A tyrosine flanked by a histidine stands out on one helix of this site, which also takes in neighbouring helices, loops and the start of the chain. The target is a terminase from Deinococci, and the binder is a nanobody. Every structure and binding outcome here comes from prediction, with nothing measured.

Target sequence: MKELITTEQLQQGLKHYRRIARQDMLRAAETPHPDAFLKHAESRREVYALLGEHAEANDTQAVITRALELYRNLPFVTGTPEHEHPDIKGQENALENFFLLVGLDPKTRREARSKRVKLGDTP

Starting nanobody: QVQLQESGGGLVQAGGSLRLSCAASGRTSDFLLMGWYRQAPGKERELVATINIIGVTRYADSVRGRFTIARDNAKNTVYLQMNSLNPEDTAVYYCNAIKFDDSGFELPDYWGQGTQVTVSS

A model of the two together, with the target as the first chain:
Amino acid sequence: MKELITTEQLQQGLKHYRRIARQDMLRAAETPHPDAFLKHAESRREVYALLGEHAEANDTQAVITRALELYRNLPFVTGTPEHEHPDIKGQENALENFFLLVGLDPKTRREARSKRVKLGDTP
Amino acid sequence: QVQLQESGGGLVQAGGSLRLSCAASGRTSDFLLMGWYRQAPGKERELVATINIIGVTRYADSVRGRFTIARDNAKNTVYLQMNSLNPEDTAVYYCNAIKFDDSGFELPDYWGQGTQVTVSS
Repeated sequence: MKELITTEQLQQGLKHYRRIARQDMLRAAETPHPDAFLKHAESRREVYALLGEHAEANDTQAVITRALELYRNLPFVTGTPEHEHPDIKGQENALENFFLLVGLDPKTRREARSKRVKLGDTP
Repeated sequence: QVQLQESGGGLVQAGGSLRLSCAASGRTSDFLLMGWYRQAPGKERELVATINIIGVTRYADSVRGRFTIARDNAKNTVYLQMNSLNPEDTAVYYCNAIKFDDSGFELPDYWGQGTQVTVSS
């Protein structure tokens, strides 16, 4: 699809994502790893808020470009989020959710993912 | 736990139509993305159509203009209207859903068991 969703549609989707992240934050104490779960959800909410703020002054393509920059520069980490960097894994998850929201071509997402540097390695 | 229930498959003559349904059951209220994939004998599973939480759709080039995906969020159900079917559309069609899930901090993919669509010439 070549037609992009409007910034209004994008904000509607981000509002849904922020609601879900907040619901996850509220139930974190009921999960096996409450601190990691909370950090993951908080990190998702922060990314959605940043993208929503960017959309207030920019069109959908500019928000996509910004999200790709964030994703490309996000360190690659190994391990599971309950034990390894739930903040980074949460940011990654939020950006990937955003790409699904806007219908980003999977090839573009895979190319951006492949450029990420492992945590601790210098580009 | 989420279960996907597919229906509507069957045998149809070329030029005909079918409507597939996929109902999600379980404890989830929202899915990030729902859609249909298909796998013909000897081929890899391929995307047919998807619809996201706000109703934005994507289609494979091979079905664009002939197939329509629609979503009823209140019922957690996705439909695939397939028109102008030809023998190349013969495949097992799988419903797929991605929901927000906290348990492993990754989005789980859910798949139906598949429904056969056979288009005769």

Numbering runs sequentially along each chain, without an antibody scheme, making that tyrosine target Tyr17. Residues belong to the binder unless marked as the target's. Each design mutates the parent, the best design so far, in its binding loops (CDR1, CDR2 and CDR3). The starting nanobody cannot be placed reliably on the target.

## Design 1

Following Asn52 to Gln in CDR2 and Phe100 to Leu in CDR3, the target is predicted to be bound worse than by the parent. Neither nanobody has a dependable pose, so contacts cannot explain the difference.

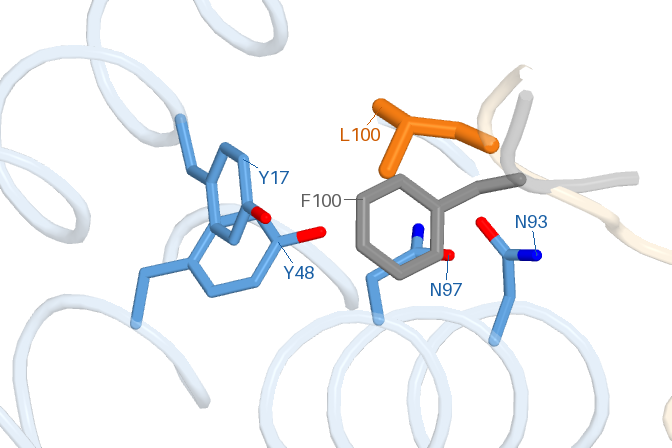
Phe100 to Leu near target Tyr17, Asn93 and Asn97, with the old binder laid onto the new pose (old side chain gray, new orange, target residues blue). These views use one predicted model apiece and draw its polar contacts as dashes; the description keeps to bonds found in a majority of the models.

## Design 2

With Ser29 to Asp in CDR1 and Phe100 to Tyr, predicted affinity improves greatly. A credible pose appears, in which Asp29 makes a backbone hydrogen bond with target Arg19. Tyr100 rests against target Ile20, Arg44 and Asn93, and hydrogen bonds to target Asn93 and Asn97.

Tyrosine adds a hydroxyl that can both donate and accept hydrogen bonds, which plausibly suits two asparagine amides. This comparison cannot divide the credit between the mutations, and both pass into the new parent.

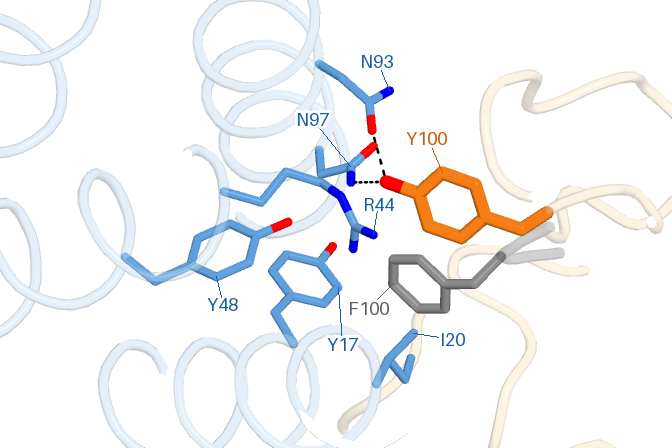
Phe100 to Tyr among target Ile20, Arg44, Asn93 and Asn97.

## Design 3

The binder with Leu32 to Lys in CDR1 and Thr57 to Pro in CDR2 is a much weaker predicted hit than the parent. Leu32 lies against target Tyr17, Asn97 and Leu100. Lysine keeps the leucine contact and hydrogen bonds to the asparagine, but leaves the tyrosine. Position 57 makes no lasting contact in either form.

The pose shifts: Arg58 reaches target Gly103, but Asp30 loses its salt bridge to target Arg19, and Phe105 leaves target Ala36 and Phe37.

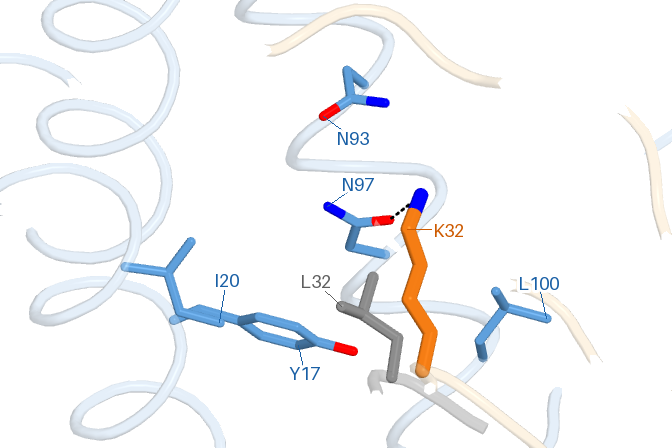
Leu32 to Lys beside target Tyr17, Asn93, Asn97 and Leu100.

## Design 4

Set against the parent, Leu32 to Lys alone gives far inferior predicted binding. No reliable pose remains, so lysine is enough to do the damage without the proline. A likely reason is the cost of stripping water from a charged group to fit it between target Tyr17 and Leu100.

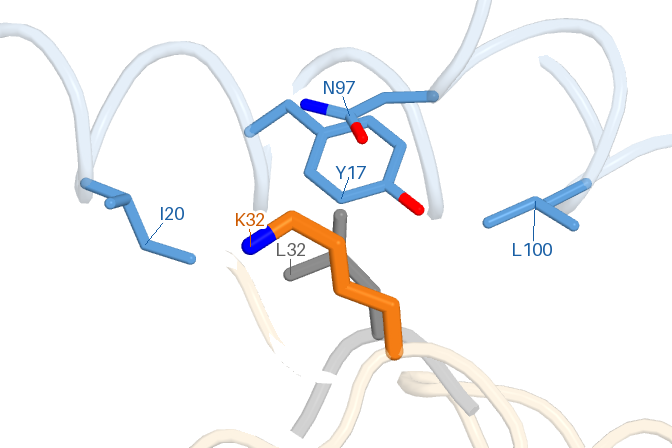
Leu32 to Lys with target Tyr17, Ile20, Asn97 and Leu100.

## Design 5

If Ile53 to Val and Gly55 to Asp in CDR2 are combined with Lys99 to Gly in CDR3, the binder is expected to bind better. Valine, one carbon smaller, still covers target His16 and Tyr17. Positions 55 and 99 have no stable contact before or after, and Tyr100 loses its packing against target Ile20 and Arg44. The contacts do not explain the gain. All three mutations are carried forward.

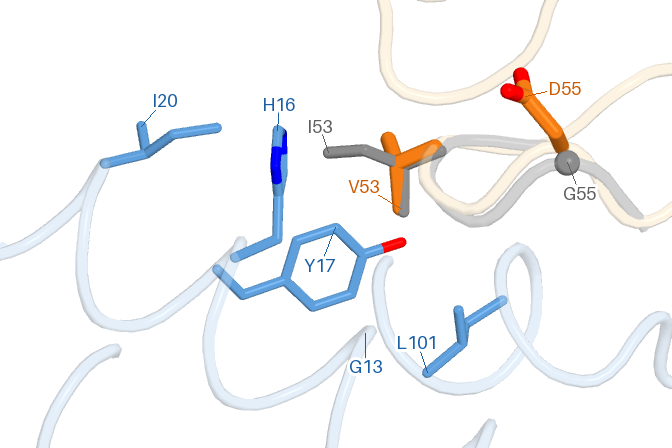
Ile53 to Val and Gly55 to Asp, with target His16, Tyr17 and Leu101.

## Design 6

Following Leu33 to Ser in CDR1 and Glu106 to Tyr in CDR3, modelled binding is worse than the parent's. The old residues only graze target Leu100 and Pro81, respectively, while their replacements pack against them. The closer contacts do not account for the decline, a reminder that touching more of the target need not help.

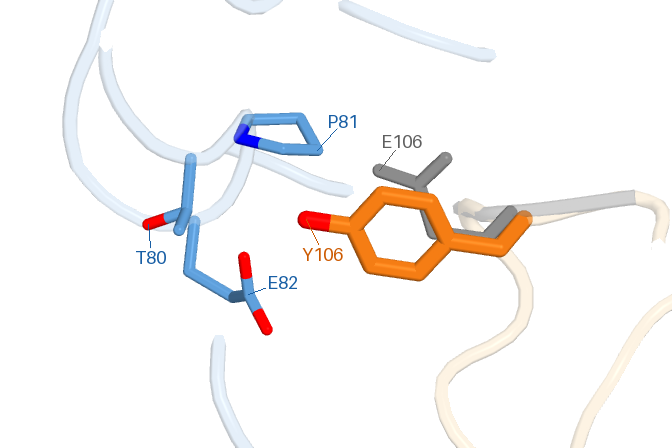
Glu106 to Tyr beside target Thr80, Pro81 and Glu82.

## Design 7

For the variant with Leu33 to Met and, in CDR3, Ser103 to Asn, computed affinity declines steeply. Met33 settles against target Leu100, and position 103 exchanges a glancing touch on target Phe37 for packing against target Pro32. Tyr100 regains target Ile20 and Arg44, and Asp102 adds a backbone hydrogen bond with target Arg27. These apparent gains leave the loss unexplained.

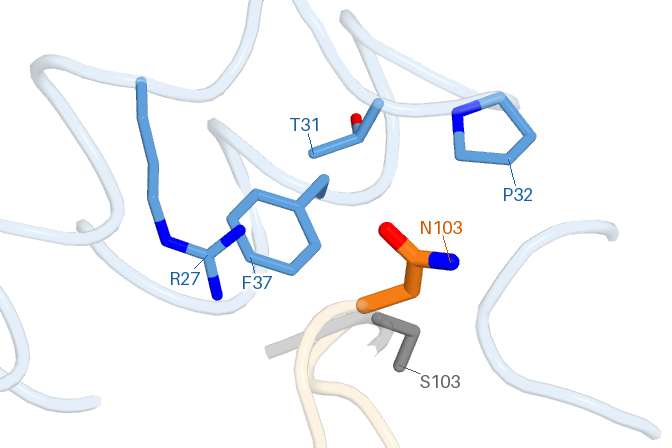
Ser103 to Asn near target Arg27, Pro32 and Phe37, with the old binder laid onto the new pose.

## Design 8

With Val53 to Pro, Tyr100 to Phe and Glu106 to Gly, the binder is a far weaker predicted hit. It can no longer be positioned with confidence. Phenylalanine lacks the hydroxyl that bonds to target Asn93 and Asn97, and proline may distort the loop facing target His16 and Tyr17. Glu106 has only a faint contact with target Pro81 to lose, but no mutation is isolated here.

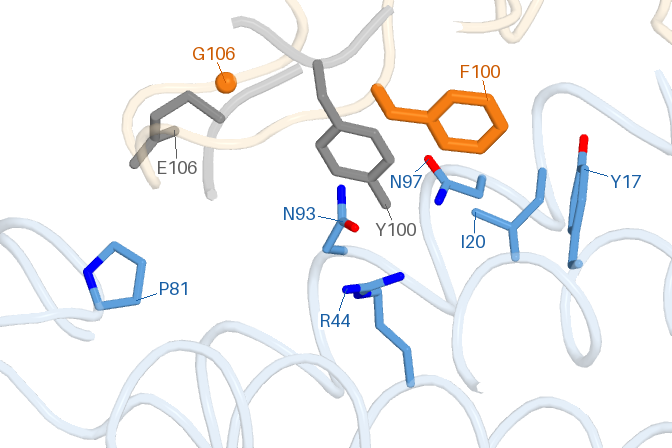
Tyr100 to Phe and Glu106 to Gly, with target Pro81, Asn93 and Asn97.

## Design 9

The Thr57 to Pro variant, compared with the parent, shows superior predicted binding. Neither residue holds a contact with the target, but neighbouring Val56 now leans on target Gln9. Proline restricts the backbone and may steady CDR2 in a useful shape. This becomes the parent, and it shows how a helpful mutation can sit inside a poor combination such as design 3.

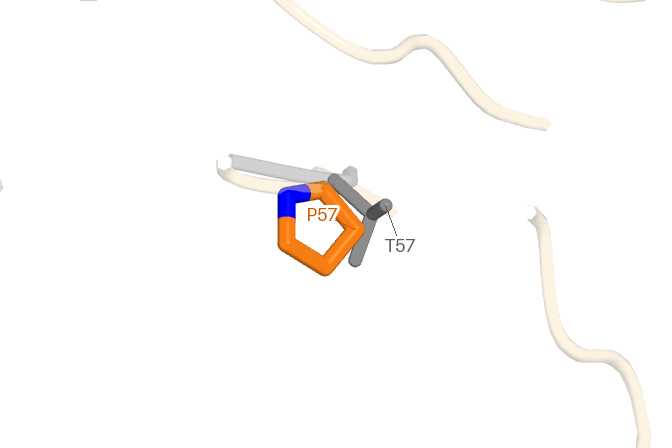
Thr57 to Pro, with no target residue close enough to draw.

## Design 10

If Tyr100 is mutated to Asn, the binder is expected to bind far worse. The hydrogen bonds to target Asn93 and Asn97 vanish, and Asn100 merely brushes target Ile20 and Asp24. Asparagine can form hydrogen bonds, but it probably lacks the reach and packing surface of the tyrosine ring.

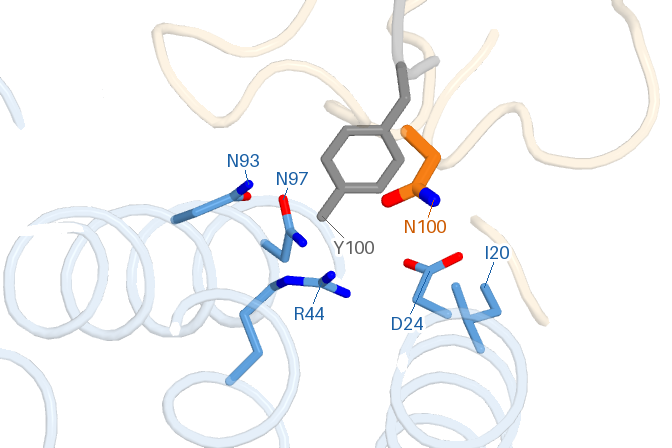
Tyr100 to Asn among target Ile20, Asp24, Asn93 and Asn97.

## Design 11

Following Tyr100 to Ser, the target is predicted to be bound much less well than by the parent. Serine contacts target Ile20 in place of the asparagine pair. Asp30 gains a hydrogen bond to target His16 and Arg64 meets target Met1, but Val56 leaves target Gln9 and Arg58 loses its bond to the backbone of target Glu3. A hydroxyl apparently needs the ring to position it.

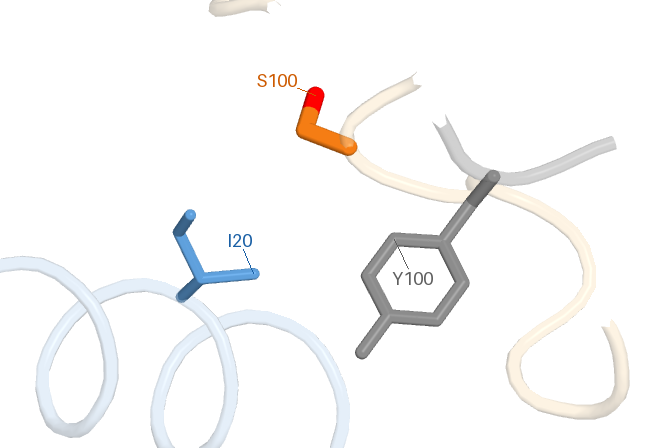
Tyr100 to Ser beside target Ile20, with the old binder laid onto the new pose.

## Design 12

For the CDR3 variant with Ile98 to Val, Ser103 to Ala and Gly104 to Leu, predicted affinity falls sharply. Val98 still meets target Leu100, and positions 103 and 104 stay at the margin. Elsewhere, Tyr100 loses its bond to target Asn97, Phe105 leaves target Pro81, and Arg58 approaches the like charge of target Lys2. These indirect costs may outweigh the new contacts between Asp30 and target His16.

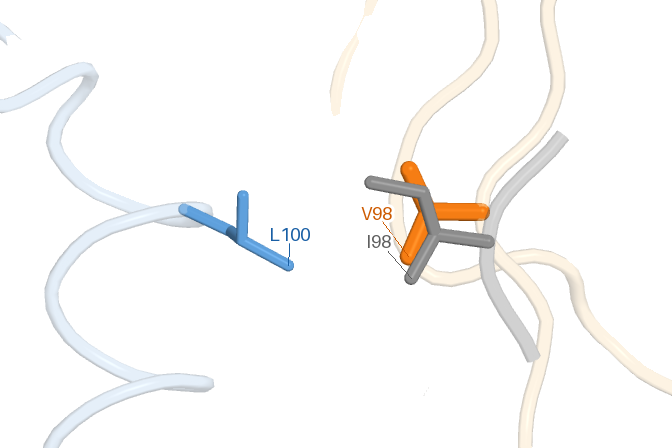
Ile98 to Val beside target Leu100.

## Design 13

The binder with Leu32 to Asn and Ser103 to Asn is predicted to be a hit comparable to the parent. Asn32 hydrogen bonds to target Tyr17 and Asn97, where leucine only packs, and lies against target Tyr17 and Leu100. Asn103 skims target Pro81.

The pose moves, and Tyr100 trades the asparagine pair for a hydrogen bond to target His16 and packing against target Tyr17 and Ile20. The new contacts seem to compensate for the old, and the parent is retained.

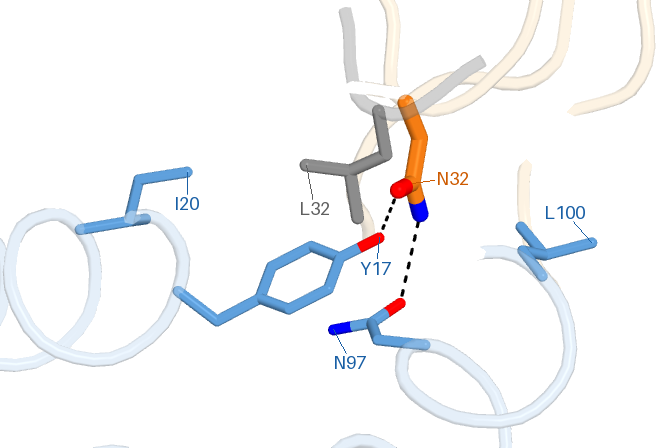
Leu32 to Asn among target Tyr17, Asn97 and Leu100.

## Design 14

Set against the parent, the variant with Leu32 to His, Tyr100 to Phe and Gly104 to Arg is far inferior in computed binding. His32 keeps leucine's partners and hydrogen bonds to target Tyr17, while Arg104 finds no steady partner. Phe100 lies on target Tyr17 and Ile20 without tyrosine's hydrogen bonds, a plausible part of the loss. Phe105 also leaves target Pro81, although Asp102 gains a backbone bond with target Arg27.

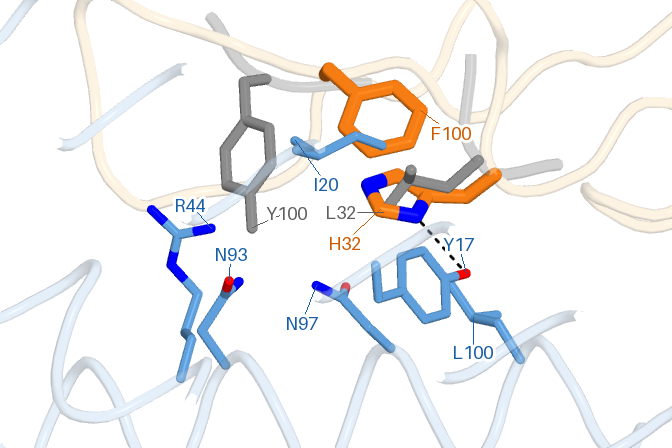
Leu32 to His and Tyr100 to Phe, with target Tyr17, Ile20, Asn93 and Asn97.

## Design 15

If Arg58 to Asp and Tyr59 to His in CDR2 are made along with Ser103 to Ala, binding is expected to be far worse. Arg58 spans target Met1 and Gly103 and bonds to the backbone of target Glu3. The shorter aspartate trades all this for packing and a salt bridge with target Lys2. Positions 59 and 103 lose their faint contacts, and Tyr100 leaves target Asn93 for target Ile20. The new charge pair apparently cannot repay these losses.

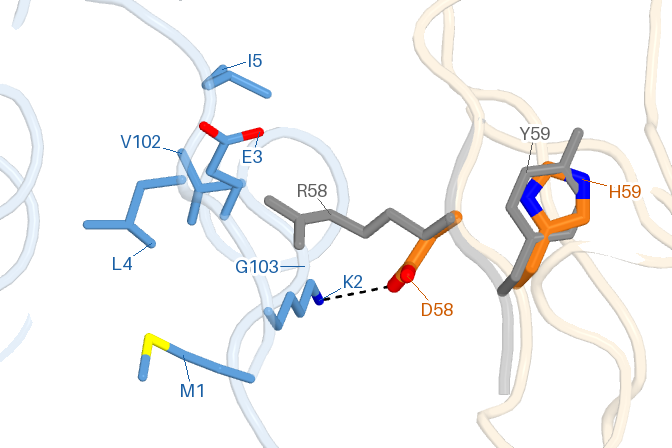
Arg58 to Asp and Tyr59 to His near target Met1, Lys2, Glu3 and Gly103.

## Design 16

Following Ile54 to Gln in CDR2, Arg58 to Gln and Ser103 to Tyr, predicted binding is much worse than the parent's. No trustworthy pose emerges. In the parent, Ile54 offers a nonpolar surface to target Gln9, Gln12 and Leu101. Replacing it together with Arg58 may loosen CDR2, though the bulky tyrosine at the interface's edge could also contribute.

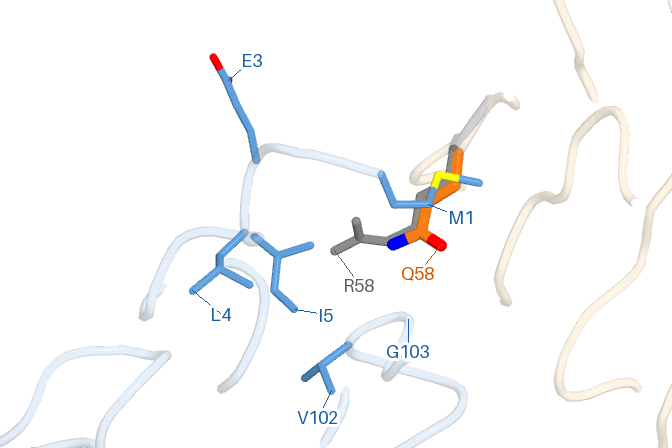
Arg58 to Gln near target Met1, Glu3 and Gly103, with the variant laid onto the earlier design's pose.

## Design 17

For the variant with Val53 to Ile, Asp55 to Gly and Tyr100 to Phe, modelled affinity declines greatly. All three restore starting residues. Position 53 keeps target His16 and Tyr17, and position 55 still has no steady partner. Phe100 gives up the asparagine pair for target Ile20, and Val56 loses target Gln9. The missing hydroxyl is again a likely cause, though it is not tested alone.

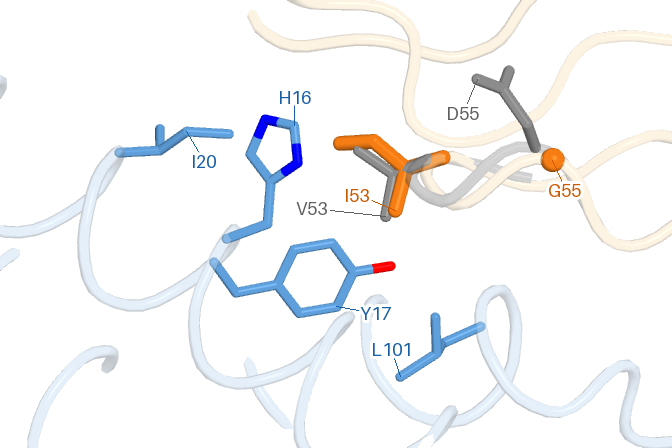
Val53 to Ile and Asp55 to Gly, with target His16, Tyr17 and Leu101.

## Design 18

The binder with Ile54 to Pro, Tyr100 to Asn and Phe105 to Tyr is a much weaker predicted hit. Pro54 keeps target Leu101 but swaps target Gln9 and Gln12 for Gly13, and Asn100 bonds only to target Asn97.

In CDR3, Phe105 nestles among target Ala36, Phe37, His40, Pro81 and Glu82. Tyr105 leaves the helical residues, lying against target Thr80 and Pro81 and hydrogen bonding to target Glu82, while Leu107 gains target Leu100. Since Asn100 alone is already very costly, the other two mutations are hard to judge.

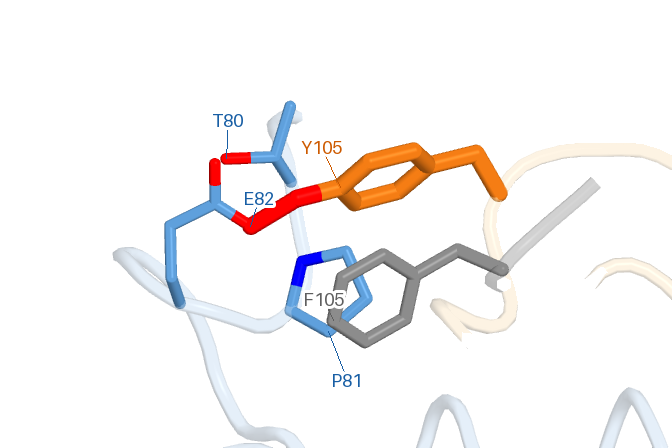
Phe105 to Tyr beside target Thr80, Pro81 and Glu82, with the old binder laid onto the new pose.

## What the target wants

Design 9 is the best overall and is predicted to bind far better than the start. It carries Ser29 to Asp, Ile53 to Val, Gly55 to Asp, Thr57 to Pro, Lys99 to Gly and Phe100 to Tyr.

Final nanobody: QVQLQESGGGLVQAGGSLRLSCAASGRTDDFLLMGWYRQAPGKERELVATINVIDVPRYADSVRGRFTIARDNAKNTVYLQMNSLNPEDTAVYYCNAIGYDDSGFELPDYWGQGTQVTVSS

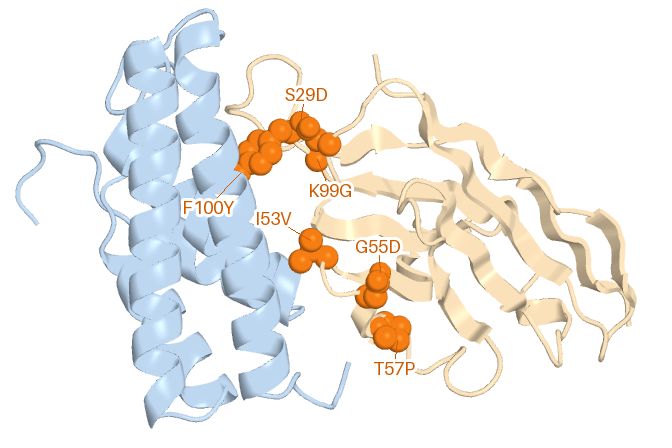
The whole final complex, with the target pale blue, the binder pale orange and side chains that differ from the start as orange spheres.

The predictions most clearly favor tyrosine at position 100, where the ring delivers a hydroxyl to target Asn93 and Asn97. Elsewhere in CDR3, the confidently modelled interface uses nonpolar side chains: Ile98 on target Leu100, and Phe105 between the target's Phe37 helix and Pro81 loop. Position 32, against target Tyr17 and Asn97, suits leucine, with neutral asparagine tolerated in one shifted pose.

In CDR2, the favored design lays aliphatic Val53, Ile54 and Val56 along the target helix from Gln9 to Tyr17. Asn52 and the long Arg58 hydrogen bond to the backbones of target Leu101 and Glu3, respectively, and proline at 57 helps without a steady contact of its own.

The predictions disfavor lysine at 32 and short polar residues at 100. Designs with Phe100, or with Leu33, Ile54 or Arg58 replaced, also fare poorly, although that evidence comes from combined mutations. Overall, they favor preserving this set of contacts over adding a hydrogen bond or salt bridge at its expense.